# Designing a minibinder for a GIY-YIG domain protein

The target is a GIY-YIG domain-containing protein from Alcanivoracaceae, possibly just one domain of it. The binding site is largely helical and mixes hydrophobic side chains with charged and polar ones.

Target sequence: MLEDEMPGSRRYYVYILTNRFHSTLYTGMTPDLRRRVIIHKLRSTTCFYNPRSNNKLVYFEAQQYAYLAVRRERMIKAMHRPDLLALISRHNPLWRDLAMDLDIIGTS

Starting minibinder, 77 residues: QPFSESDVDYLLSMPEFVRVLKEGIRRIARENGIPLSDEELDRNFRRIVIRLARRISGIRGLIALYRLFKLEEEEAQ

All structures and binding effects described here are computed predictions, and none has been measured.

At the start, binder Ile25, Ile28, Ile34 and Leu65 cover a hydrophobic ridge formed by target Ile38, Ile39 and Leu42. Beside it, binder Glu31 and Glu72 form salt bridges with target Arg35. Each new design mutates the working design, meaning the best binder so far.

## Design 1

What happens when E31M, N32L, R51M and A64V are made together? The design ranks far worse and is dropped.

Originally, binder Glu31 pairs with target Arg35, Asn32 makes a backbone hydrogen bond to target Arg43, Arg51 rests on target Thr45, and Ala64 meets target Ile104 and Ile105. Every replacement is more hydrophobic, but the variant cannot be placed reliably on the target, so the cause is unclear.

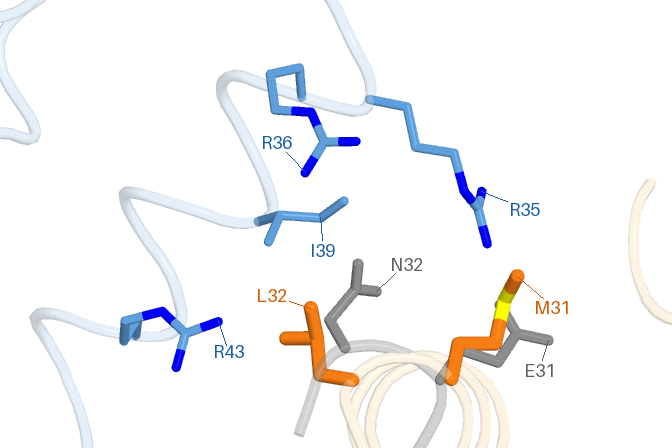
N32L and E31M overlaid on the earlier pose near target Arg35, Ile39 and Arg43, with old side chains gray, new ones orange and target residues blue. Here and below, any dashes link polar atoms that lie close in one sampled model; the discussion ignores those that don't recur across predictions.

## Design 2

How does the binder respond to E31A, I34T and R67K? They are predicted to weaken binding greatly, so the starting design stays.

Alanine cannot keep the salt bridge to target Arg35, and threonine offers less hydrophobic surface where binder Ile34 covers target Leu42 and Arg43. Binder Arg67 only grazes target Ile105 beforehand. No dependable complex emerges to show which change matters.

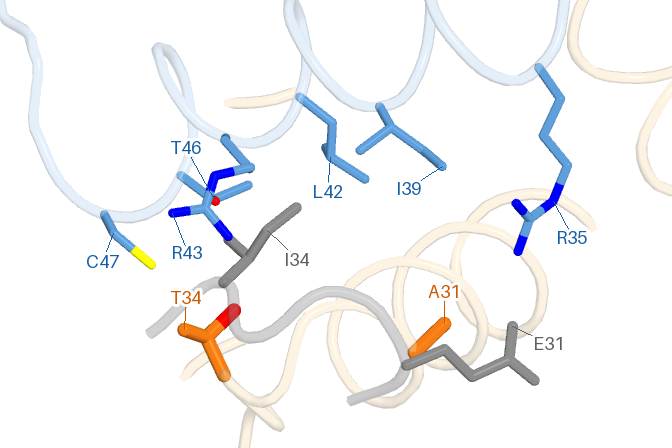
I34T and E31A, with target Arg35, Leu42 and Arg43.

## Design 3

What do E16K, L52I, I56L and E74K do? The set is predicted to be very harmful and is discarded.

The charge reversals affect binder positions with no lasting target contact. The other mutations change the branching of binder Leu52, against target Lys41, and binder Ile56, against target Ile104. Either shape or overall charge could be responsible, as the new binding geometry is uncertain.

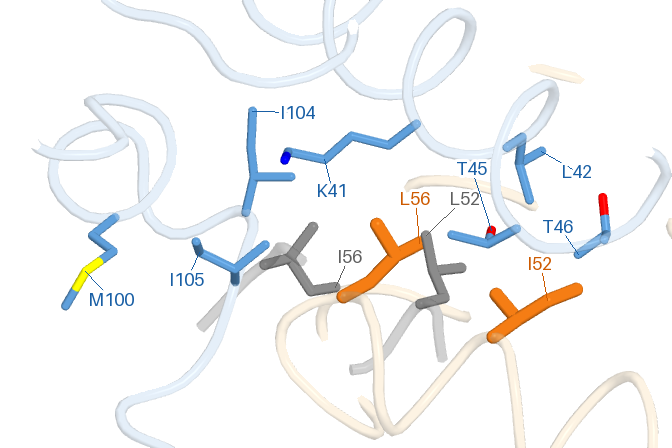
I56L and L52I, with target Lys41, Leu42 and Ile104.

## Design 4

What comes of I56F alone? It is predicted to strengthen binding, and this becomes the working design.

Where isoleucine touches target Ile104, phenylalanine reaches target Val37, Ile38, Lys41 and Leu102. The larger ring probably fills the hydrophobic space between the target's ridge helix and its C-terminal segment more fully. Next door, binder Ser57 gains hydrogen bonds to the backbone of target Met100. Binder Leu52 moves from target Lys41 to Leu42, while binder Ala64 leaves target Ile104 and Ile105.

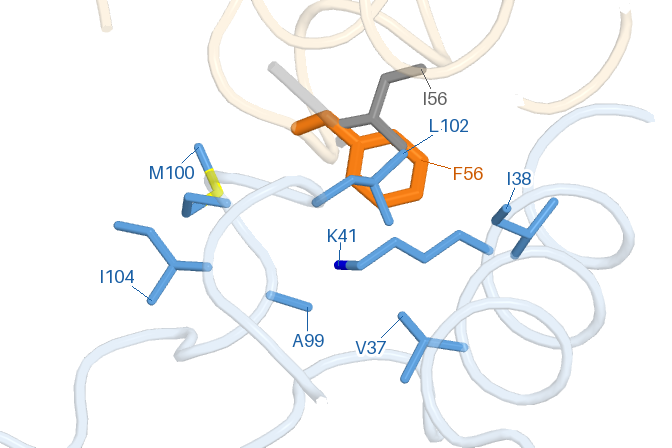
I56F, with target Val37, Ile38, Lys41, Leu102 and Ile104.

## Design 5

Does I34V make a difference? It ranks worse, so isoleucine stays.

In this binder loop, valine still touches target Leu42 and Arg43, though with one carbon fewer it may fit less snugly. Farther away, binder Ser57 loses its backbone-to-backbone hydrogen bond with target Met100, and binder Leu65 loses target Leu102. A small trim may thus alter how the whole binder sits.

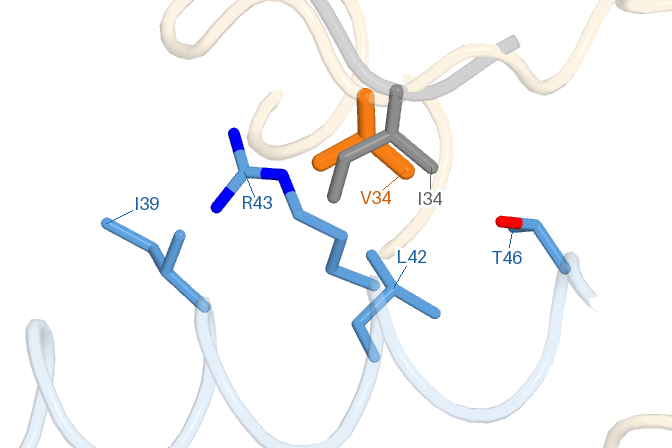
I34V, with target Ile39, Leu42, Arg43 and Thr46.

## Design 6

Where do I28M, E31Q and S57G lead? Together they are predicted to impair binding, and the working design stands.

On binder helix 2, Met28 keeps target Ile39 and Leu42 and adds Arg35 and Ile38. However, binder Gln31 gives up the salt bridge to target Arg35, and Gly57 loses serine's hydrogen bonds to the backbone of target Met100 and Asp101. In this setting, the polar losses may outweigh the added packing.

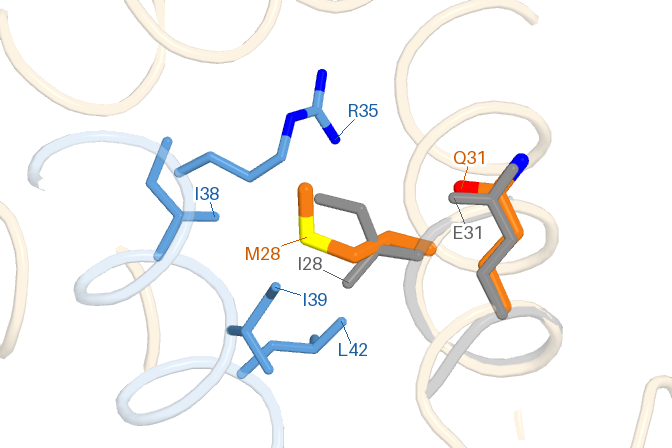
I28M and E31Q, with target Arg35, Ile38, Ile39 and Leu42.

## Design 7

How do Q1E, L36Q and L52F fare? This design ranks far worse and is set aside.

Beforehand, binder Gln1 just brushes target Met100, Leu36 lies against target Thr46, and Leu52 covers target Leu42 and Thr45. Making one leucine polar and the other bulkier could disturb that packing, but there is no trustworthy bound structure to confirm it.

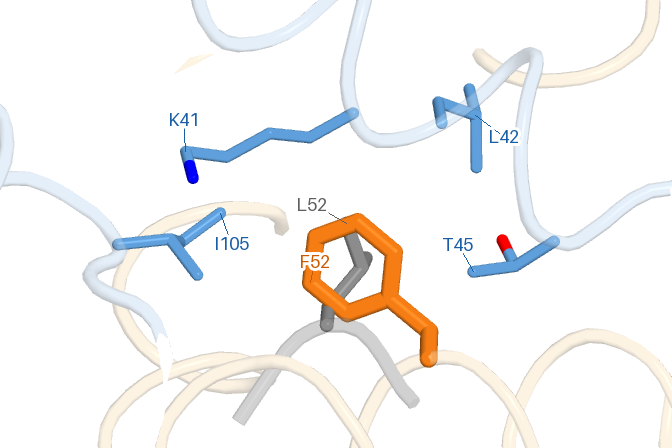
L52F, with target Lys41, Leu42 and Thr45.

## Design 8

What follows from N32D, L52S, S57Y and E72Y? Binding is predicted to weaken sharply, and none is kept.

The mutations remove the binder's Leu52 side chain from target Leu42 and Thr45, and its Glu72 charge from target Arg35. They also put an acid beside target Ile39 and a large ring in the loop that bonds to target Met100 and Asp101. The binder finds no clear placement, and the effects cannot be separated.

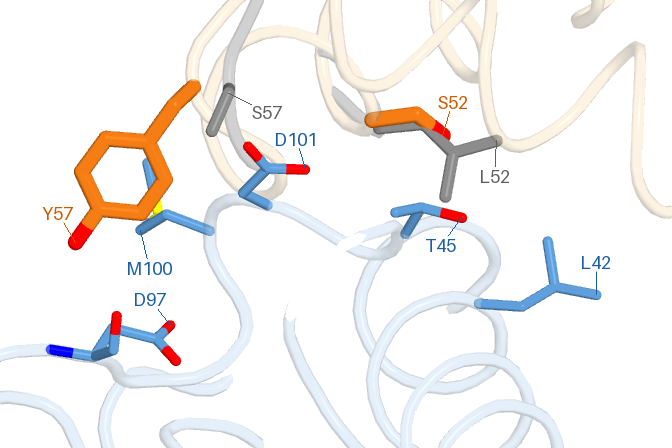
S57Y and L52S overlaid on the earlier pose, with target Leu42, Thr45, Met100 and Asp101.

## Design 9

What does the charge reversal R55E do by itself? It is predicted to be harmful, so the working design keeps arginine.

On binder helix 3, Arg55 lies along target Lys41 and Thr45 and hydrogen bonds to target Ser44. Glutamate gains a salt bridge with Lys41, but loses Ser44 and Thr45 and sits near the negative charge of target Asp97. Binder Arg51 and Leu52 also lose interactions with Thr45, and binder Phe56 leaves target Leu102. The new ion pair apparently does not cover these costs.

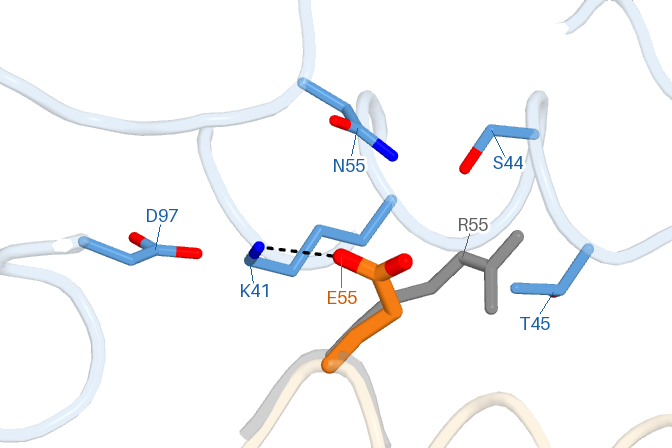
R55E, with target Lys41, Ser44, Thr45 and Asp97.

## Design 10

What is the effect of Q1H, I34A, F56W and A64Q? The result ranks far worse and is not adopted.

Binder position 1 is peripheral, but Ala34 removes most of the side chain covering target Leu42 and Arg43. Binder Trp56 and Gln64 both add bulk where their predecessors meet target Leu102. A gap in one place and crowding in another are plausible, although the modelled complex is too uncertain to say.

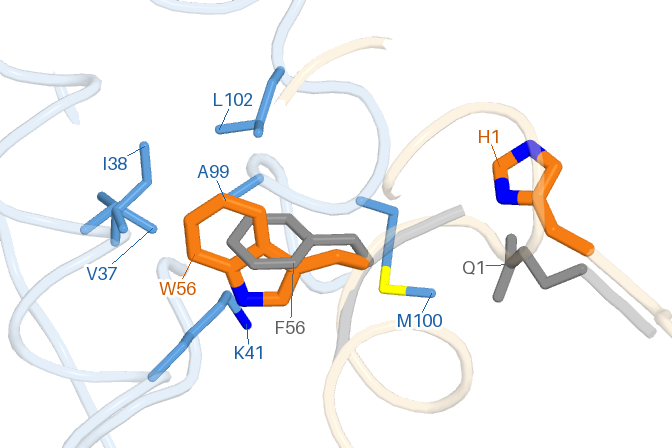
F56W and Q1H overlaid on the earlier pose, with target Ile38, Lys41, Met100 and Leu102.

## Design 11

How do Q1D, I28F and R55I change things? They are predicted to impair binding severely and are dropped.

Binder Asp1 makes no lasting contact. Binder Phe28 keeps target Ile39 and Leu42 and adds Arg43, while binder Ile55 touches target Lys41 and Thr45 without arginine's hydrogen bonds. The whole binder shifts. Despite some new contacts, its Ile25 leaves target Leu42, its Glu31 leaves target Arg35, and its Asn32 leaves target Ile39, which suggests that helix 2 is less well seated.

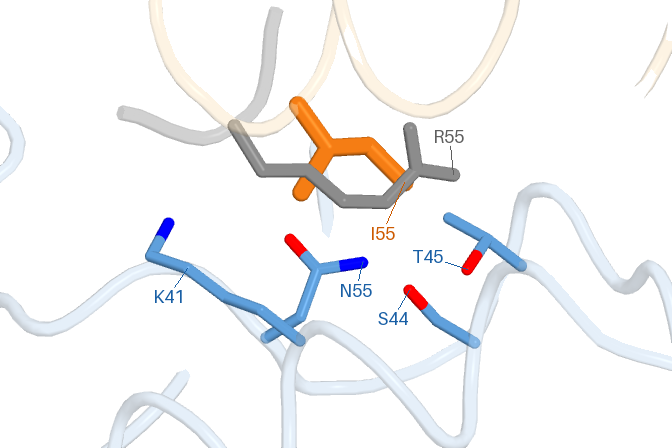
R55I, with target Lys41, Ser44 and Thr45.

## Design 12

What if I28F comes with I34Q, E40S and R51H? The design ranks far worse, leaving the working design unchanged.

Binder Ile28 and Ile34 share target Leu42, so a rigid ring and a polar amide may suit that patch poorly. Histidine may also fail to reach the backbone of target Thr45 as binder Arg51 does. Binder Glu40 has no regular target partner. Without a credible bound arrangement, these explanations remain guesses.

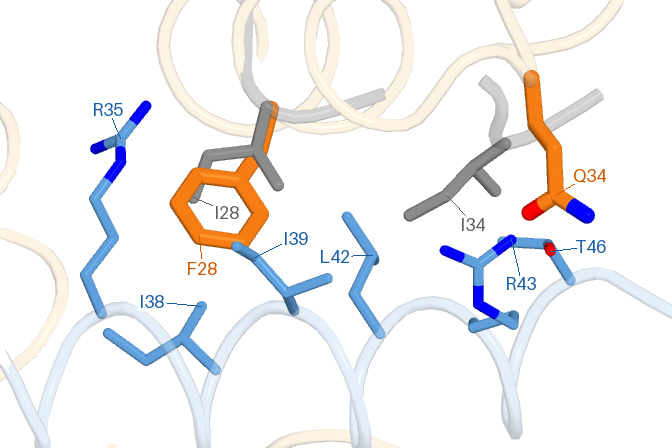
I28F and I34Q overlaid on the earlier pose, with target Ile39, Leu42 and Arg43.

## Design 13

What happens when I28M, R55E, S57G and L68F are combined? They are predicted to improve binding, and all four enter the working design.

On binder helix 4, Leu68 hardly reaches target Ile38, whereas Phe68 lies against both Ile38 and target Arg35. Binder Met28 extends onto the same pair. Binder Glu55 trades hydrogen bonds with target Ser44 for a salt bridge to target Lys41 and a hydrogen bond to target Asn55, though target Asp97 is close. Binder Gly57 gives up serine's hydrogen bonds, and nearby packing moves from target Leu102 toward Ile104 and Ile105.

Three of these mutations appear in earlier designs that rank worse. That makes L68F a tempting explanation, but the combination is also new, so no single mutation can take the credit.

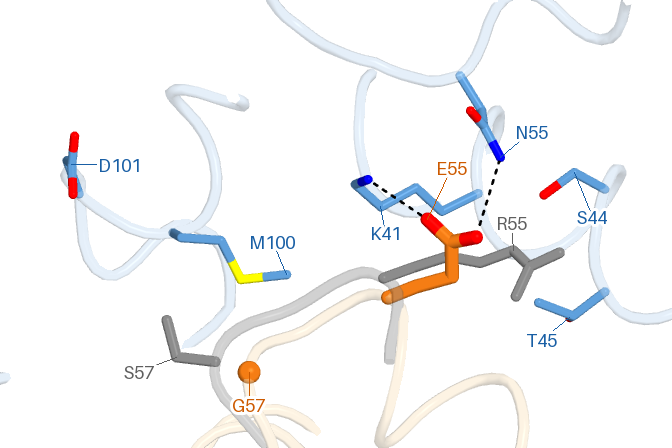
R55E and S57G, with target Lys41, Ser44, Asn55 and Met100.

## Design 14

How does the binder take F56P, F68L and E72G? They are predicted to be very harmful and are rejected.

They remove the binder's Phe56 ring from target Ile38, Lys41, Ile104 and Ile105, its Phe68 ring from target Arg35 and Ile38, and its Glu72 salt bridge to Arg35. Proline and glycine also tend to destabilize helices, which may help explain why no convincing complex is predicted.

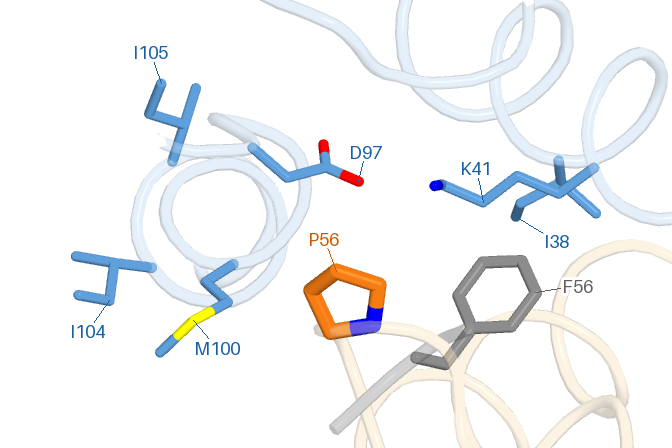
F56P, with target Ile38, Lys41, Ile104 and Ile105.

## Design 15

What do I25V, L36I, F56N and R67Y bring? This design ranks far worse and goes no further.

Binder Ile25, against target Leu42, is shortened, and binder Leu36, against target Thr46, is reshaped. Binder Arg67 has no stable contact to lose. A small polar asparagine seems ill suited to the hydrophobic surroundings of binder Phe56, but the variant's placement is unresolved and the blame may be shared.

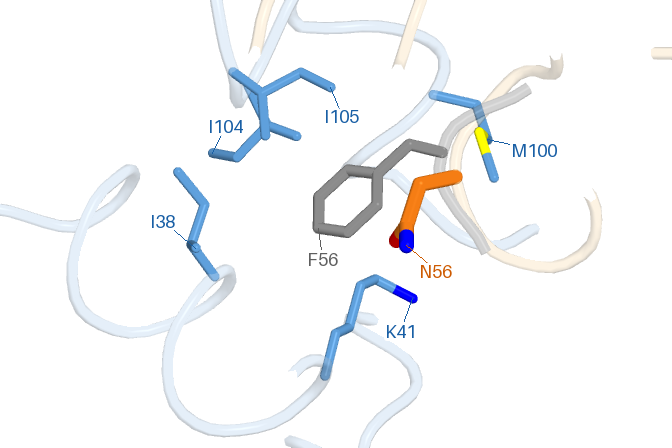
F56N overlaid on the earlier pose, with target Ile38, Lys41, Ile104 and Ile105.

## Design 16

Where do E31D, L36D, L52Y and E55R leave the binder? They are predicted to weaken binding greatly, so the working design holds.

Binder Asp31 keeps the salt bridge to target Arg35, and binder Arg55 regains target Ser44 at the expense of Lys41 and Asn55. Binder Tyr52 adds target Leu42 and a hydrogen bond to the backbone of target Ile104. Yet binder Asp36 loses target Thr46, binder Met28 and Ile34 leave Leu42, and binder Phe56 leaves target Ile38. The new hydrogen bonds seem poor compensation for lost packing along the ridge.

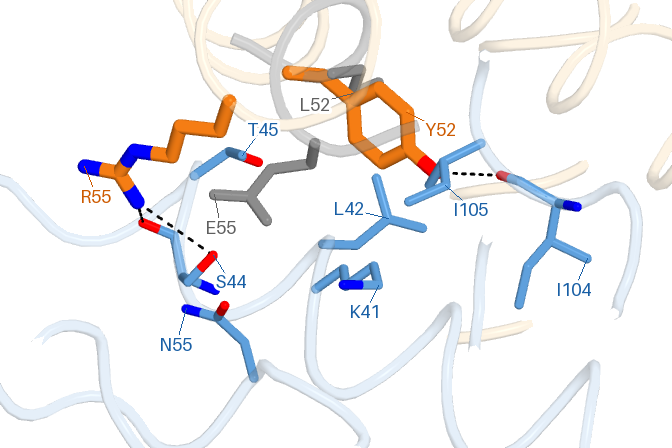
E55R and L52Y, with target Lys41, Leu42, Ser44 and Ile104.

## Design 17

What results from E31Q, E40Q and V49S? The design ranks better and becomes the working design.

Binder Gln31 loses the salt bridge and only skims target Arg35, while binder positions 40 and 49 have no persistent target contact before or after. Elsewhere, binder Arg67 gains a salt bridge with target Asp103, and binder Phe56 and Ala64 move from target Ile104 and Ile105 onto Leu102. The mutated residues' own contacts do not explain the gain, so the effect may be indirect.

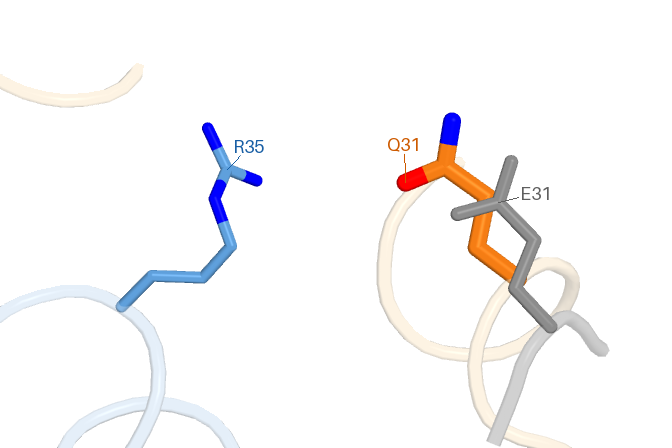
E31Q, with target Arg35.

## Design 18

How do I34A, R51V, F56H and R67M turn out? They are predicted to impair binding heavily and are discarded.

Alanine offers target Leu42 and Arg43 less surface, and valine's side chain cannot hydrogen bond to target Thr45. Histidine brings a more polar ring to target Ile38 and Leu102, and methionine cannot pair with target Asp103. Any of these could matter, as the prediction gives no reliable binding mode.

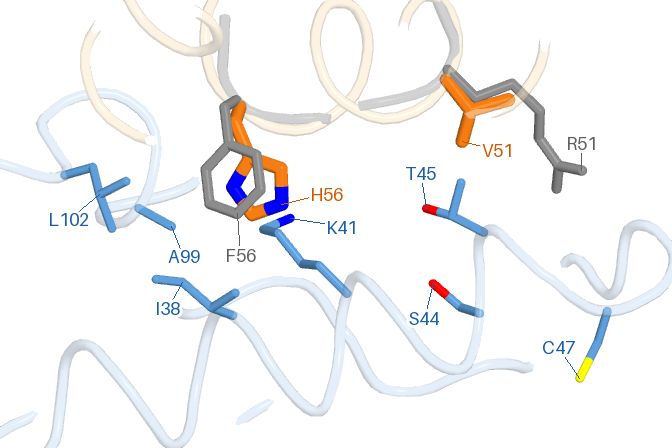
F56H and R51V overlaid on the earlier pose, with target Ile38, Lys41, Thr45 and Leu102.

## The final design

Design 17 is the best overall. It carries I28M, E31Q, E40Q, V49S, R55E, I56F, S57G and L68F, ranks far better than the start, and has a confidently predicted interface.

Final sequence: QPFSESDVDYLLSMPEFVRVLKEGIRRMARQNGIPLSDEQLDRNFRRISIRLAREFGGIRGLIALYRFFKLEEEEAQ

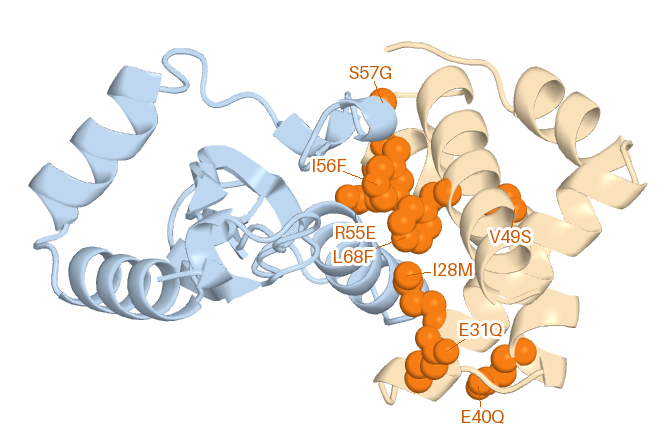
The final complex, with the target pale blue, the binder pale orange and side chains that differ from the start as orange spheres.

## What this target wants from a binder

The predictions favor close hydrophobic coverage of target Ile38, Ile39 and Leu42, extending to Leu102. Phenylalanine at binder position 56 has the clearest support, since it ranks better as a lone mutation, and isoleucine is preferred to valine at position 34. Binder Ile25, Met28, Ala64, Leu65 and Phe68 complete this surface, although Met28 and Phe68 are supported only in combination. Binder Leu36, Arg51 and Leu52 cover the adjacent target Thr45 and Thr46.

Around that core, the favored design pairs binder Glu72 with target Arg35, Glu55 with target Lys41, and Arg67 with target Asp103, while the backbone of binder Asn32 bonds to target Arg43. Charge pairing depends on context: R55E ranks worse alone, and the best design does without the salt bridge from binder position 31.

The predictions disfavor shortening binder Ile34. They also disfavor every design that replaces binder Phe56, Leu36, Arg51, Leu52 or Glu72, or puts phenylalanine at position 28, though those mutations always come with others. Overall, they favor adding polar contacts only where the hydrophobic ridge stays covered.